# Recognition of a Cellulomonas terrae kinase by a minibinder

A tryptophan on a surface loop presents its broad indole ring at this site on a kinase from Cellulomonas terrae. The site also includes a helix bearing glutamates, a proline at the start of another helix, and a patch of aromatic and polar side chains.

Target sequence: MTVTRPTLFLTVGLPGTGKTTEARRIEVEEGALRLTKDEWVKALYGHANPPSATDVIEGRLIDIGLRALQLGVNVVIDFGLWSRDERSALRYAAGDLGAAVELRYLSLPPAEQRRRLDRRHAEEPHTTWRMSDAELAEWAAAISVPTPGELDGSEPVDGPPPGYATWDAWRAQRWPPSVG

Starting binder, 70 residues: PENPKENHAYGQSLLRRFIAGEIDEAELRRGLERFVSPQYLQYRSIARRLIEAKAAGDEAAIRELRLQLV

Here is the predicted structure of the unmutated complex.
């Protein structure tokens, strides 16, 4: 009997674009361990969202996900993954374990995104912050939108950025092991 | 290469000093200019809300926003 190679699924998108809805669908349809960072931050910090603690939490969840891949379990990482370097580090790490990688880019027209964010805030005003239109525009400008070749896997994984010998070294700095 | 620990420490210090009145809004805005990557944009969002909360005298909002600086 041949053991099926596990897949790492990466949802990519801005807040309010349906990333977590897609991650929940993947969890059910692919039998995947779902690692939705916002749920963990909310459980640990309530309505606080400390930036440095969030980076550490993401790193802990990545380590859990990579171990699950080694055990033959599908994984979905639902963080946002706005930079190409973050996505390349994870594509490399999963590939090094012999796992497949699939990106799911989620985007919406700005008006629909605004409606979803406003609904979420109205439903949970004490645990969410209403993002201004200026904040949304700033974040939209900062995302590195996946290229078609990144999405379909036809582009080779980038090498690590200058100053890093390996993606593992880059990842350890991007996602520190502890708060400091 | 970018150092996230140093950047987080800088952002936390900058915002705490603004809360304490040790720097003014202009100094705060200048200090935030380094935060252009998506990883650090949250510091800009916190700063905008702190400026509004201080102008309104909303001490409960300031306490809430300080929780982001751990």
């Amino acid at each position: 009997m041949t053991v099926t190679r596990p897949t790492l699924f990466l949802t990519v998108g801005l807040p309010g674009t349906g990333k977590t809805t897609e991650a929940r669908r993947i969890e059910v349809e692919e039998g995947a361990l779902r690692l939705t960072k916002d749920e963990w931050v909310k459980a640990l910090y309530g309505h606080a969202n400390p930036p440095s603690a969030t980076d550490v939490i993401e790193g802990r969840l990545i380590d859990i996900g990579l171990r699950a891949l080694q055990l033959g379990v599908n994984v979905v990482i639902d963080f946002g993954l706005w930079s190409r370097d973050e996505r390349s580090a994870l594509r490399y790490a999963a590939g090094d374990l012999g796992a497949a990688v699939e990106l799911r880019y989620l985007s919406l027209p700005p008006a629909e995104q605004r409606r979803r964010l406003d609904r979420r805030h109205a439903e949970e005003p004490h645990t969410t912050w209403r993002m201004s239109d200026a904040e949304l525009a700033e974040w939209a400008a900062a995302i590195s939108v996946p290229t078609p070749g990144e999405l379909d896997g036809s582009e080779p994984v980038d090498g690590p950025p200058p100053g890093y010998a390996t993606w593992d070294a880059w990842r350890a700095q991007r996602w520190p092991p502890s708060v400091g | 290469p970018e150092n996230p620990k140093e950047n987080h420490a800088y952002g936390q210090s900058l915002l705490r000093r603004f809360i304490a009145g040790e720097i003014d809004e202009a100094e705060l805005r200048r200090g935030l200019e380094r935060f252009v990557s998506p990883q650090y944009l949250q510091y800009r969002s916190i700063a905008r809300r702190l400026i509004e909360a201080k102008a309104a005298g909303d001490e409960a909002a300031i306490r809430e926003l300080r929780l982001q600086l751990v």

The target's tryptophan, W129, meets binder R49 and L65, while its proline, P51, is surrounded by binder H8, Q42, Y43 and I46. Arginines on the binder's helix 3 pair with target E135 and E138.

Structures and outcomes here are computed rather than measured, each verdict reflecting how a structure prediction model judges the interface. Every mutant is made from, and compared with, the incumbent, the best design so far. Replacements always refer to binder residues.

## 1. Q12D+L41T

The Q12D+L41T mutant is predicted to bind far worse. In the incumbent, Q12 on helix 1 hydrogen-bonds to target S52, and L41 on helix 3 rests against target E138 and W139. The smaller, more polar threonine may cover that tryptophan poorly, but the mutant cannot be placed reliably, and either replacement could be responsible.

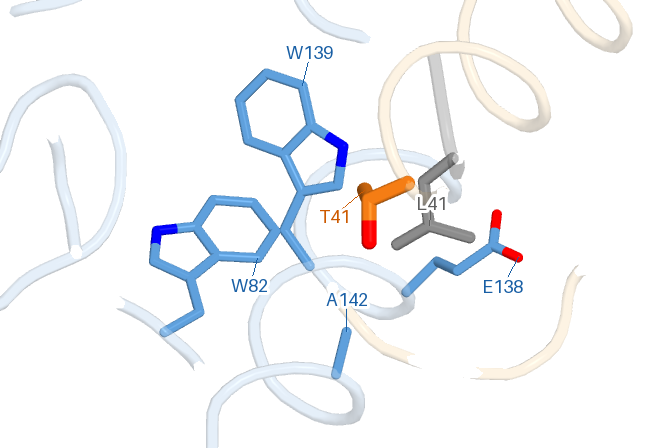
L41T beside target W82, E138, W139 and A142, with the old side chain gray, the new one orange and target residues blue. These views use one predicted model apiece and draw its polar contacts as dashes; some don't hold up in repeat predictions, and the text doesn't count them.

## 2. P4F+E64R

P4F+E64R is computed to be favorable and becomes the incumbent. On helix 1, proline reaches only target Q173, whereas phenylalanine spreads across W170, Q173 and R174. On helix 4, E64 grazes target H47, whereas arginine lies against W129 and hydrogen-bonds to the H126 backbone.

Aromatic rings and arginine both suit a tryptophan surface, so either may supply the gain. Polar contacts shift elsewhere, including loss of the salt bridge from binder R48 to target E135.

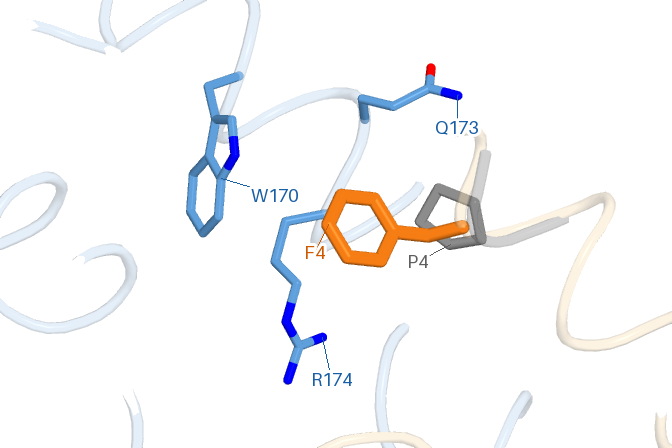
P4F beside target W170, Q173 and R174.

## 3. S45A+R49A

S45A+R49A gives a poorer predicted binder. These helix 3 positions engage target E135, S45 by a hydrogen bond and R49 by a salt bridge. Alanine offers neither, although A49 still touches target W129. Depriving the carboxylate of its partners is a plausible cost, and binder R64 also loses its contact with the tryptophan.

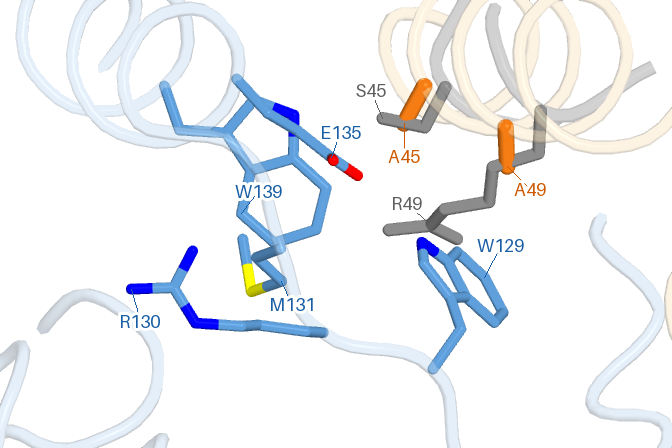
S45A+R49A beside target W129, R130, M131, E135 and W139.

## 4. Q68E

The predicted effect of Q68E is positive, and it is carried forward. Like the glutamine, this helix 4 glutamate contacts target A48 and hydrogen-bonds to the N49 backbone. It gives up a hydrogen bond to the A48 backbone and settles against N49. The gain belongs to this replacement alone, but the contacts do not explain it, especially as others are lost elsewhere.

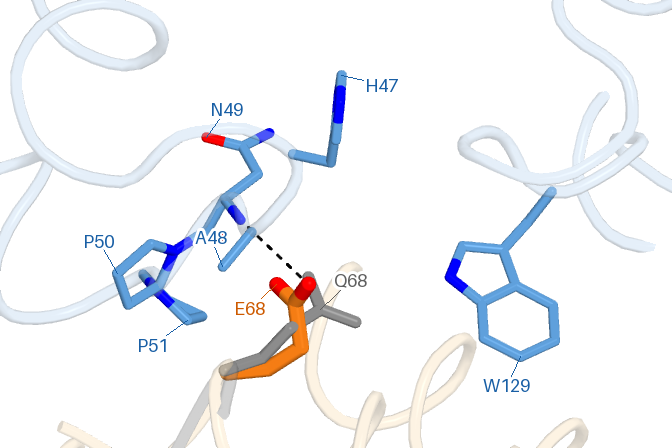
Q68E beside target H47 through P51 and W129.

## 5. L41Y+R64I

L41Y+R64I is computed to be strongly unfavorable. Tyrosine keeps the leucine's contacts with target E138 and W139 and adds A142, while I64 touches target H47 in place of W129. Losing the arginine's contact with the indole may matter, or tyrosine may fit less comfortably than leucine. A wider footprint need not mean a better fit.

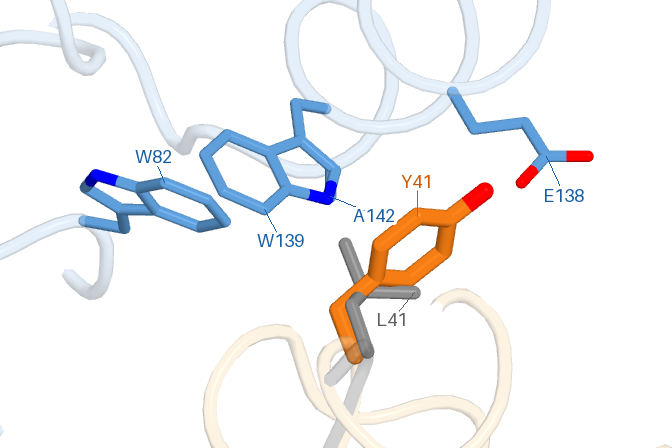
L41Y beside target W82, E138, W139 and A142.

## 6. F4L+R49D

With F4L+R49D, predicted binding is much worse, and no dependable complex emerges. Leucine removes the ring that lies against target W170, Q173 and R174. Aspartate puts a negative charge where R49 pairs with target E135 and touches W129. Repulsion is a reasonable suspect, though the replacements are not separated.

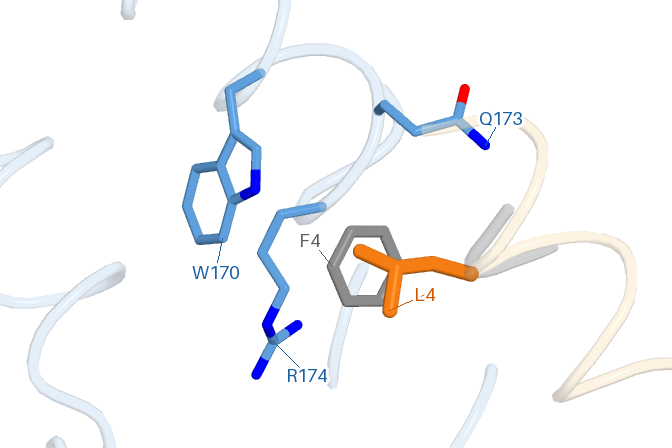
F4L laid onto the incumbent's pose, beside target W170, Q173 and R174.

## 7. Y43V

Y43V alone is predicted to be very harmful. The helix 3 tyrosine lies against target P51, and with valine the binder has no well-defined placement. Aromatic faces associate well with proline rings, so the short, branched valine probably cannot supply the same surface. Its lower preference for helices may add to the cost.

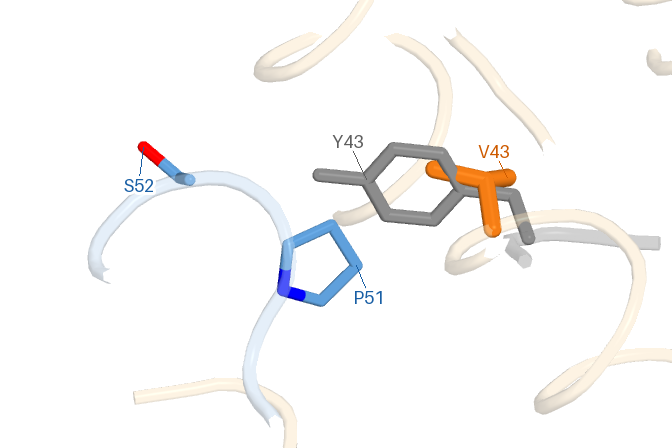
Y43V laid onto the incumbent's pose, beside target P51 and S52.

## 8. F4T+E68Q

F4T+E68Q is predicted to be essentially harmless, and the incumbent stays. Threonine leaves target W170 but touches D55 and P176 and hydrogen-bonds to the backbones of Q173 and R174. The restored Q68 only skims the target loop around N49. Since Q68E is favorable in the earlier prediction, the new polar contacts may offset its reversal.

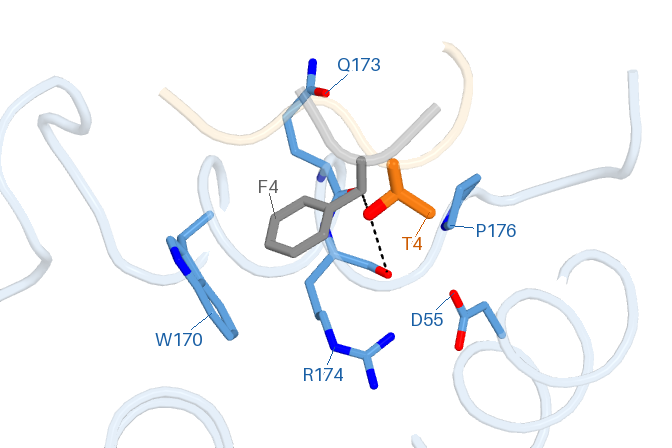
F4T beside target D55, W170, Q173, R174 and P176.

## 9. F4V+Q12H

F4V+Q12H is a far poorer predicted binder, with no trustworthy bound arrangement. Valine has neither the phenylalanine's reach across target W170, Q173 and R174 nor the threonine's hydroxyl. Histidine introduces a rigid ring where Q12 only brushes target S52. Lost contact or new crowding could each account for the result.

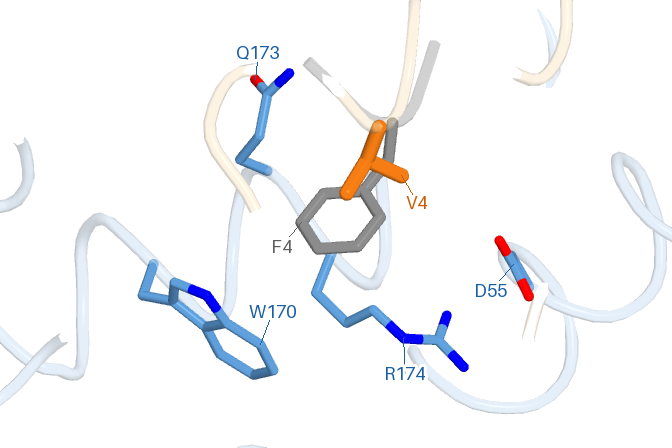
F4V laid onto the incumbent's pose, beside target D55, W170, Q173 and R174.

## 10. R44Q+R48Q

The predicted effect of R44Q+R48Q is strongly negative. These arginines, a turn apart on helix 3, form salt bridges with target E138. Glutamine can hydrogen-bond but is shorter and uncharged, and the mutant's position on the target becomes uncertain. This suggests that positive charge matters here, without showing which arginine matters more.

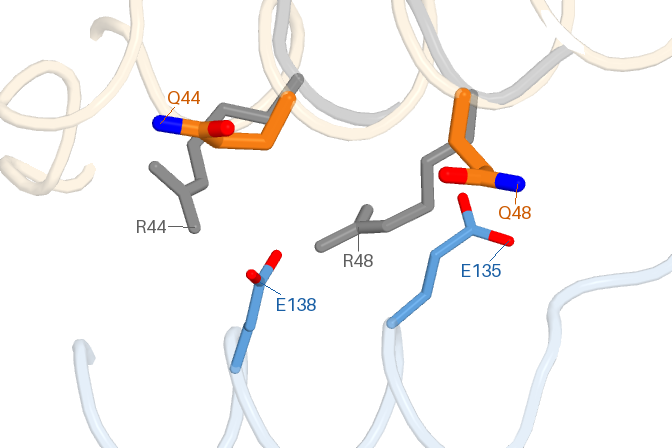
R44Q+R48Q laid onto the incumbent's pose, beside target E135 and E138.

## 11. H8E+P38V

H8E+P38V is predicted to bind much worse and yields no reliable complex. H8 on helix 1 touches target P51 and S52 and hydrogen-bonds to D55, which a glutamate would be expected to repel. P38 contacts target W82 and A142 and may also stiffen the loop before helix 3. Either loss could be decisive.

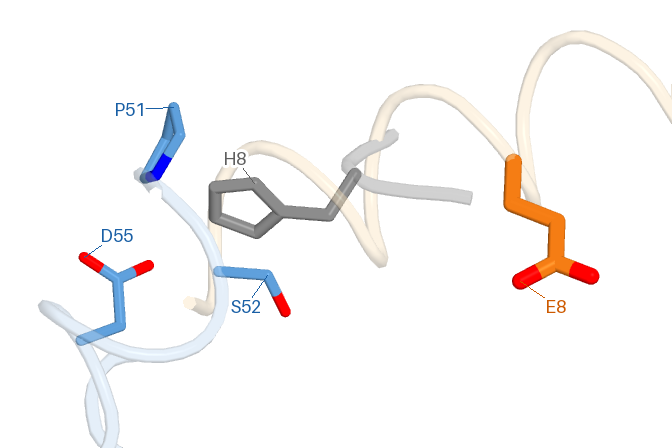
H8E laid onto the incumbent's pose, beside target P51, S52 and D55.

## 12. Q12M+L41Y

Q12M+L41Y is computed to be highly unfavorable, and its contacts are too uncertain to read. In the incumbent, Q12 is marginal to target S52, while L41 sits against target E138 and W139. Tyrosine's recurrence in a poor mutant casts suspicion on its bulk, but in both cases another replacement accompanies it.

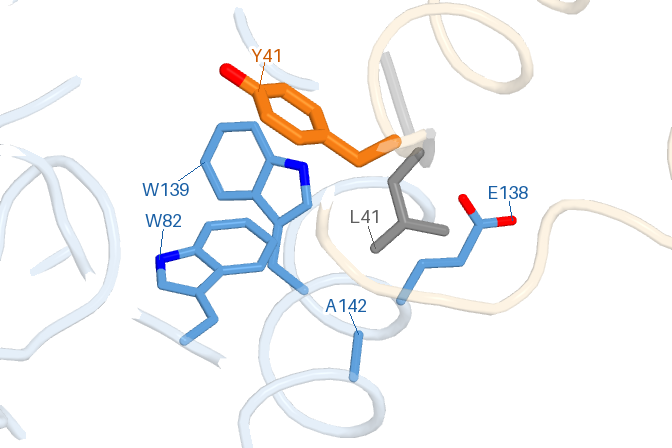
L41Y near target W82, E138, W139 and A142.

## 13. P1M+Q39Y

P1M+Q39Y is a better predicted binder and takes over as the incumbent. At the amino terminus, methionine touches target G163 and Y164, as proline does. In the loop before helix 3, Q39 hardly reaches target R174, whereas tyrosine lies against S83, E86 and R174 and hydrogen-bonds to S83.

A ring tipped with a hydroxyl suits this polar patch, offering both surface and a hydrogen bond. Tyrosine is thus the likelier contributor, although no mutant isolates it.

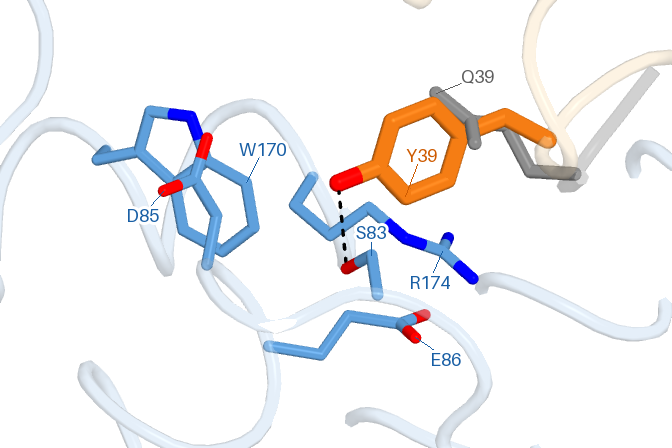
Q39Y beside target S83, D85, E86, W170 and R174.

## 14. F4L+V70W

F4L+V70W is predicted to be severely harmful. Leucine keeps target R174 and gains P176 but loses W170 and Q173. At the carboxyl terminus, V70 nestles against target Y45 and P50, whereas tryptophan merely grazes P50. Binder E68 also loses its hydrogen bond to the target N49 backbone, so the damage may arise at either end of the chain.

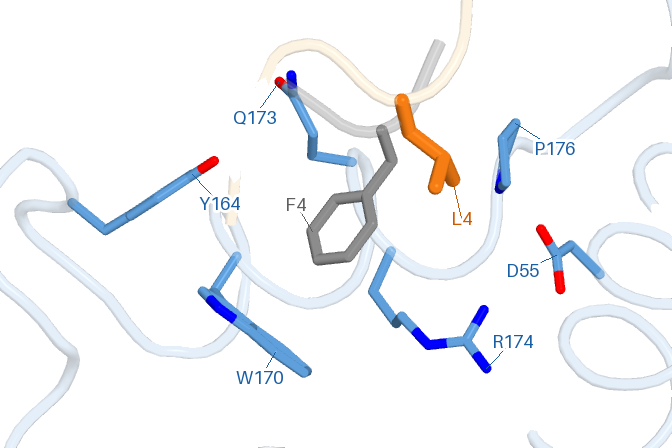
F4L beside target D55, Y164, W170, Q173, R174 and P176.

## 15. R49E+V70W

The R49E+V70W mutant is predicted to bind far worse. Here W70 retains target Y45 and P50, and its backbone hydrogen-bonds to S52. E49, however, loses the salt bridge to target E135 and most of its contact with W129, from which binder R64 also withdraws. With the terminus apparently accommodated, charge reversal is the more plausible cause.

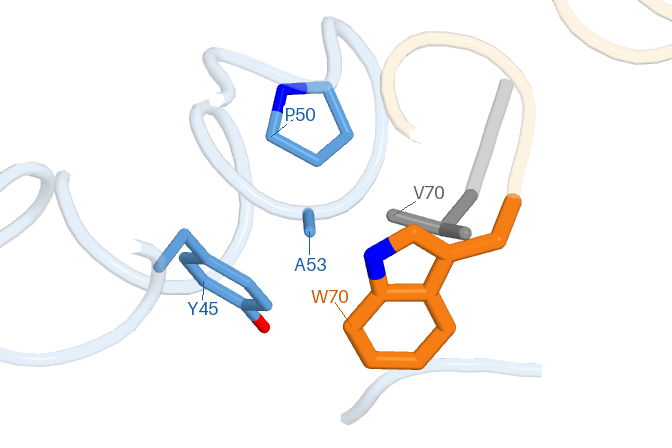
V70W beside target Y45, P50 and A53.

## 16. A61L+R64H

A61L+R64H is computed to be roughly neutral and is not retained. On helix 4, leucine makes fuller contact with target W129 than alanine does, while histidine keeps the arginine's contact with W129 and adds target H47. The indole seems to accept different partners, though the extra contact brings no clear predicted gain.

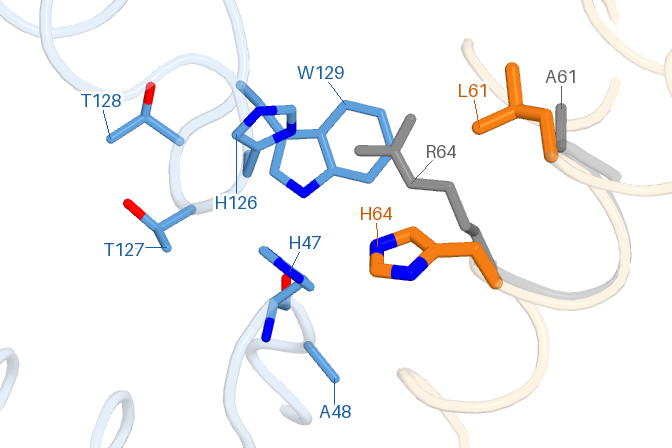
A61L+R64H beside target H47, A48 and H126 through W129.

## 17. Q42R+R48D

For Q42R+R48D, the predicted effect is sharply negative, and the binder finds no convincing position. Q42 on helix 3 borders target P51, where a longer, charged arginine may fit badly. Aspartate replaces an arginine paired with target E138, probably turning attraction into repulsion. Their separate costs are unknown.

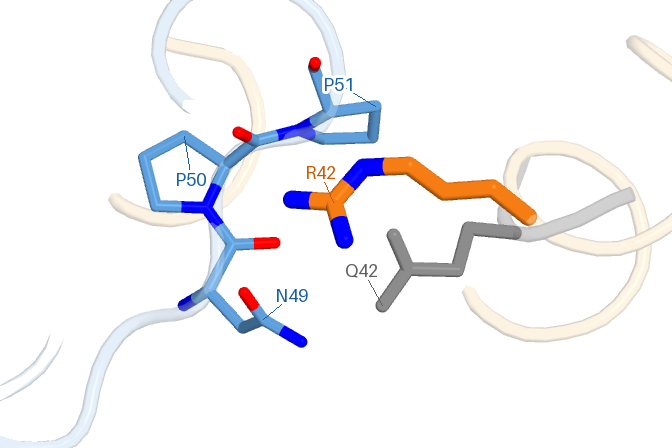
Q42R laid onto the incumbent's pose, beside target N49, P50 and P51.

## 18. F4P+E68Y

F4P+E68Y is predicted to bind about as well as the incumbent, which stays. Proline keeps target Q173 but gives up W170 and R174. Tyrosine remains against target A48 and N49, exchanging the hydrogen bond to the N49 backbone for bonds to W129 and the H47 backbone. A gain at one position may balance a loss at the other, or both effects may be small.

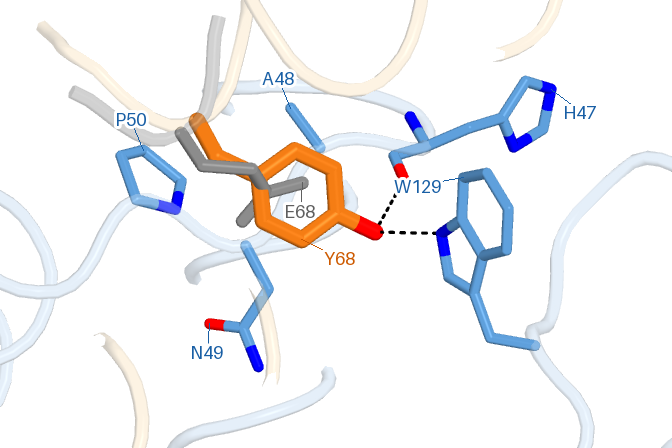
E68Y beside target H47, A48, N49, P50 and W129.

## What the target wants

The best design is mutant 13, which carries P1M+P4F+Q39Y+E64R+Q68E. It is predicted to bind far better than the starting binder, and its interface is modelled with confidence.

Final sequence: MENFKENHAYGQSLLRRFIAGEIDEAELRRGLERFVSPYYLQYRSIARRLIEAKAAGDEAAIRRLRLELV

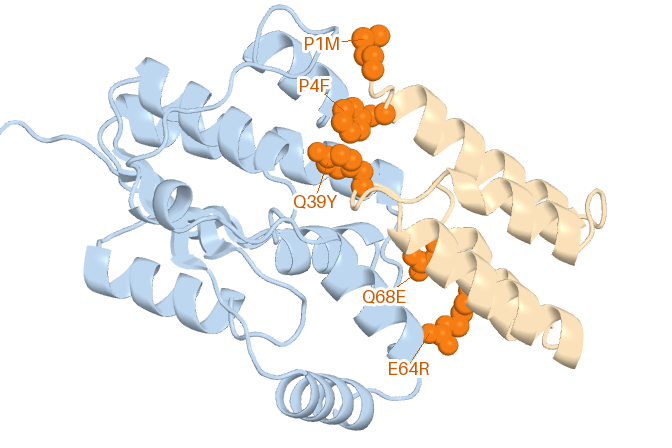
The whole final complex, with the target pale blue, the binder pale orange and side chains that differ from the start as orange spheres.

The predictions favor a positively charged face on helix 3, with binder R44 and R48 against target E138, and binder R49, assisted by S45, against target E135. They also favor enclosing target P51 with binder H8, Q42, I46 and an aromatic side chain at 43, where Y43V provides direct evidence. Leucine at binder position 41 appears to suit target W139, although its alternatives come only in paired replacements.

Around this core, the favored design places Y39 against target S83, E86 and R174, E68 beside target A48 and N49, and a compact V70 against target Y45 and P50. It covers target W129 with binder R49, R64 and L65. Some binder positions allow latitude, given suitable accompanying replacements: 4 accepts phenylalanine, threonine or proline, 64 accepts histidine, and 68 accepts tyrosine.

The predictions argue most clearly against neutralizing or reversing the charges on helix 3 and against shrinking Y43 to valine. With less certainty about which replacement is to blame, they also disfavor an acid at binder position 8, leucine or valine at 4, threonine or tyrosine at 41, tryptophan at 70, and the tested replacements of Q12, P38 and Q42.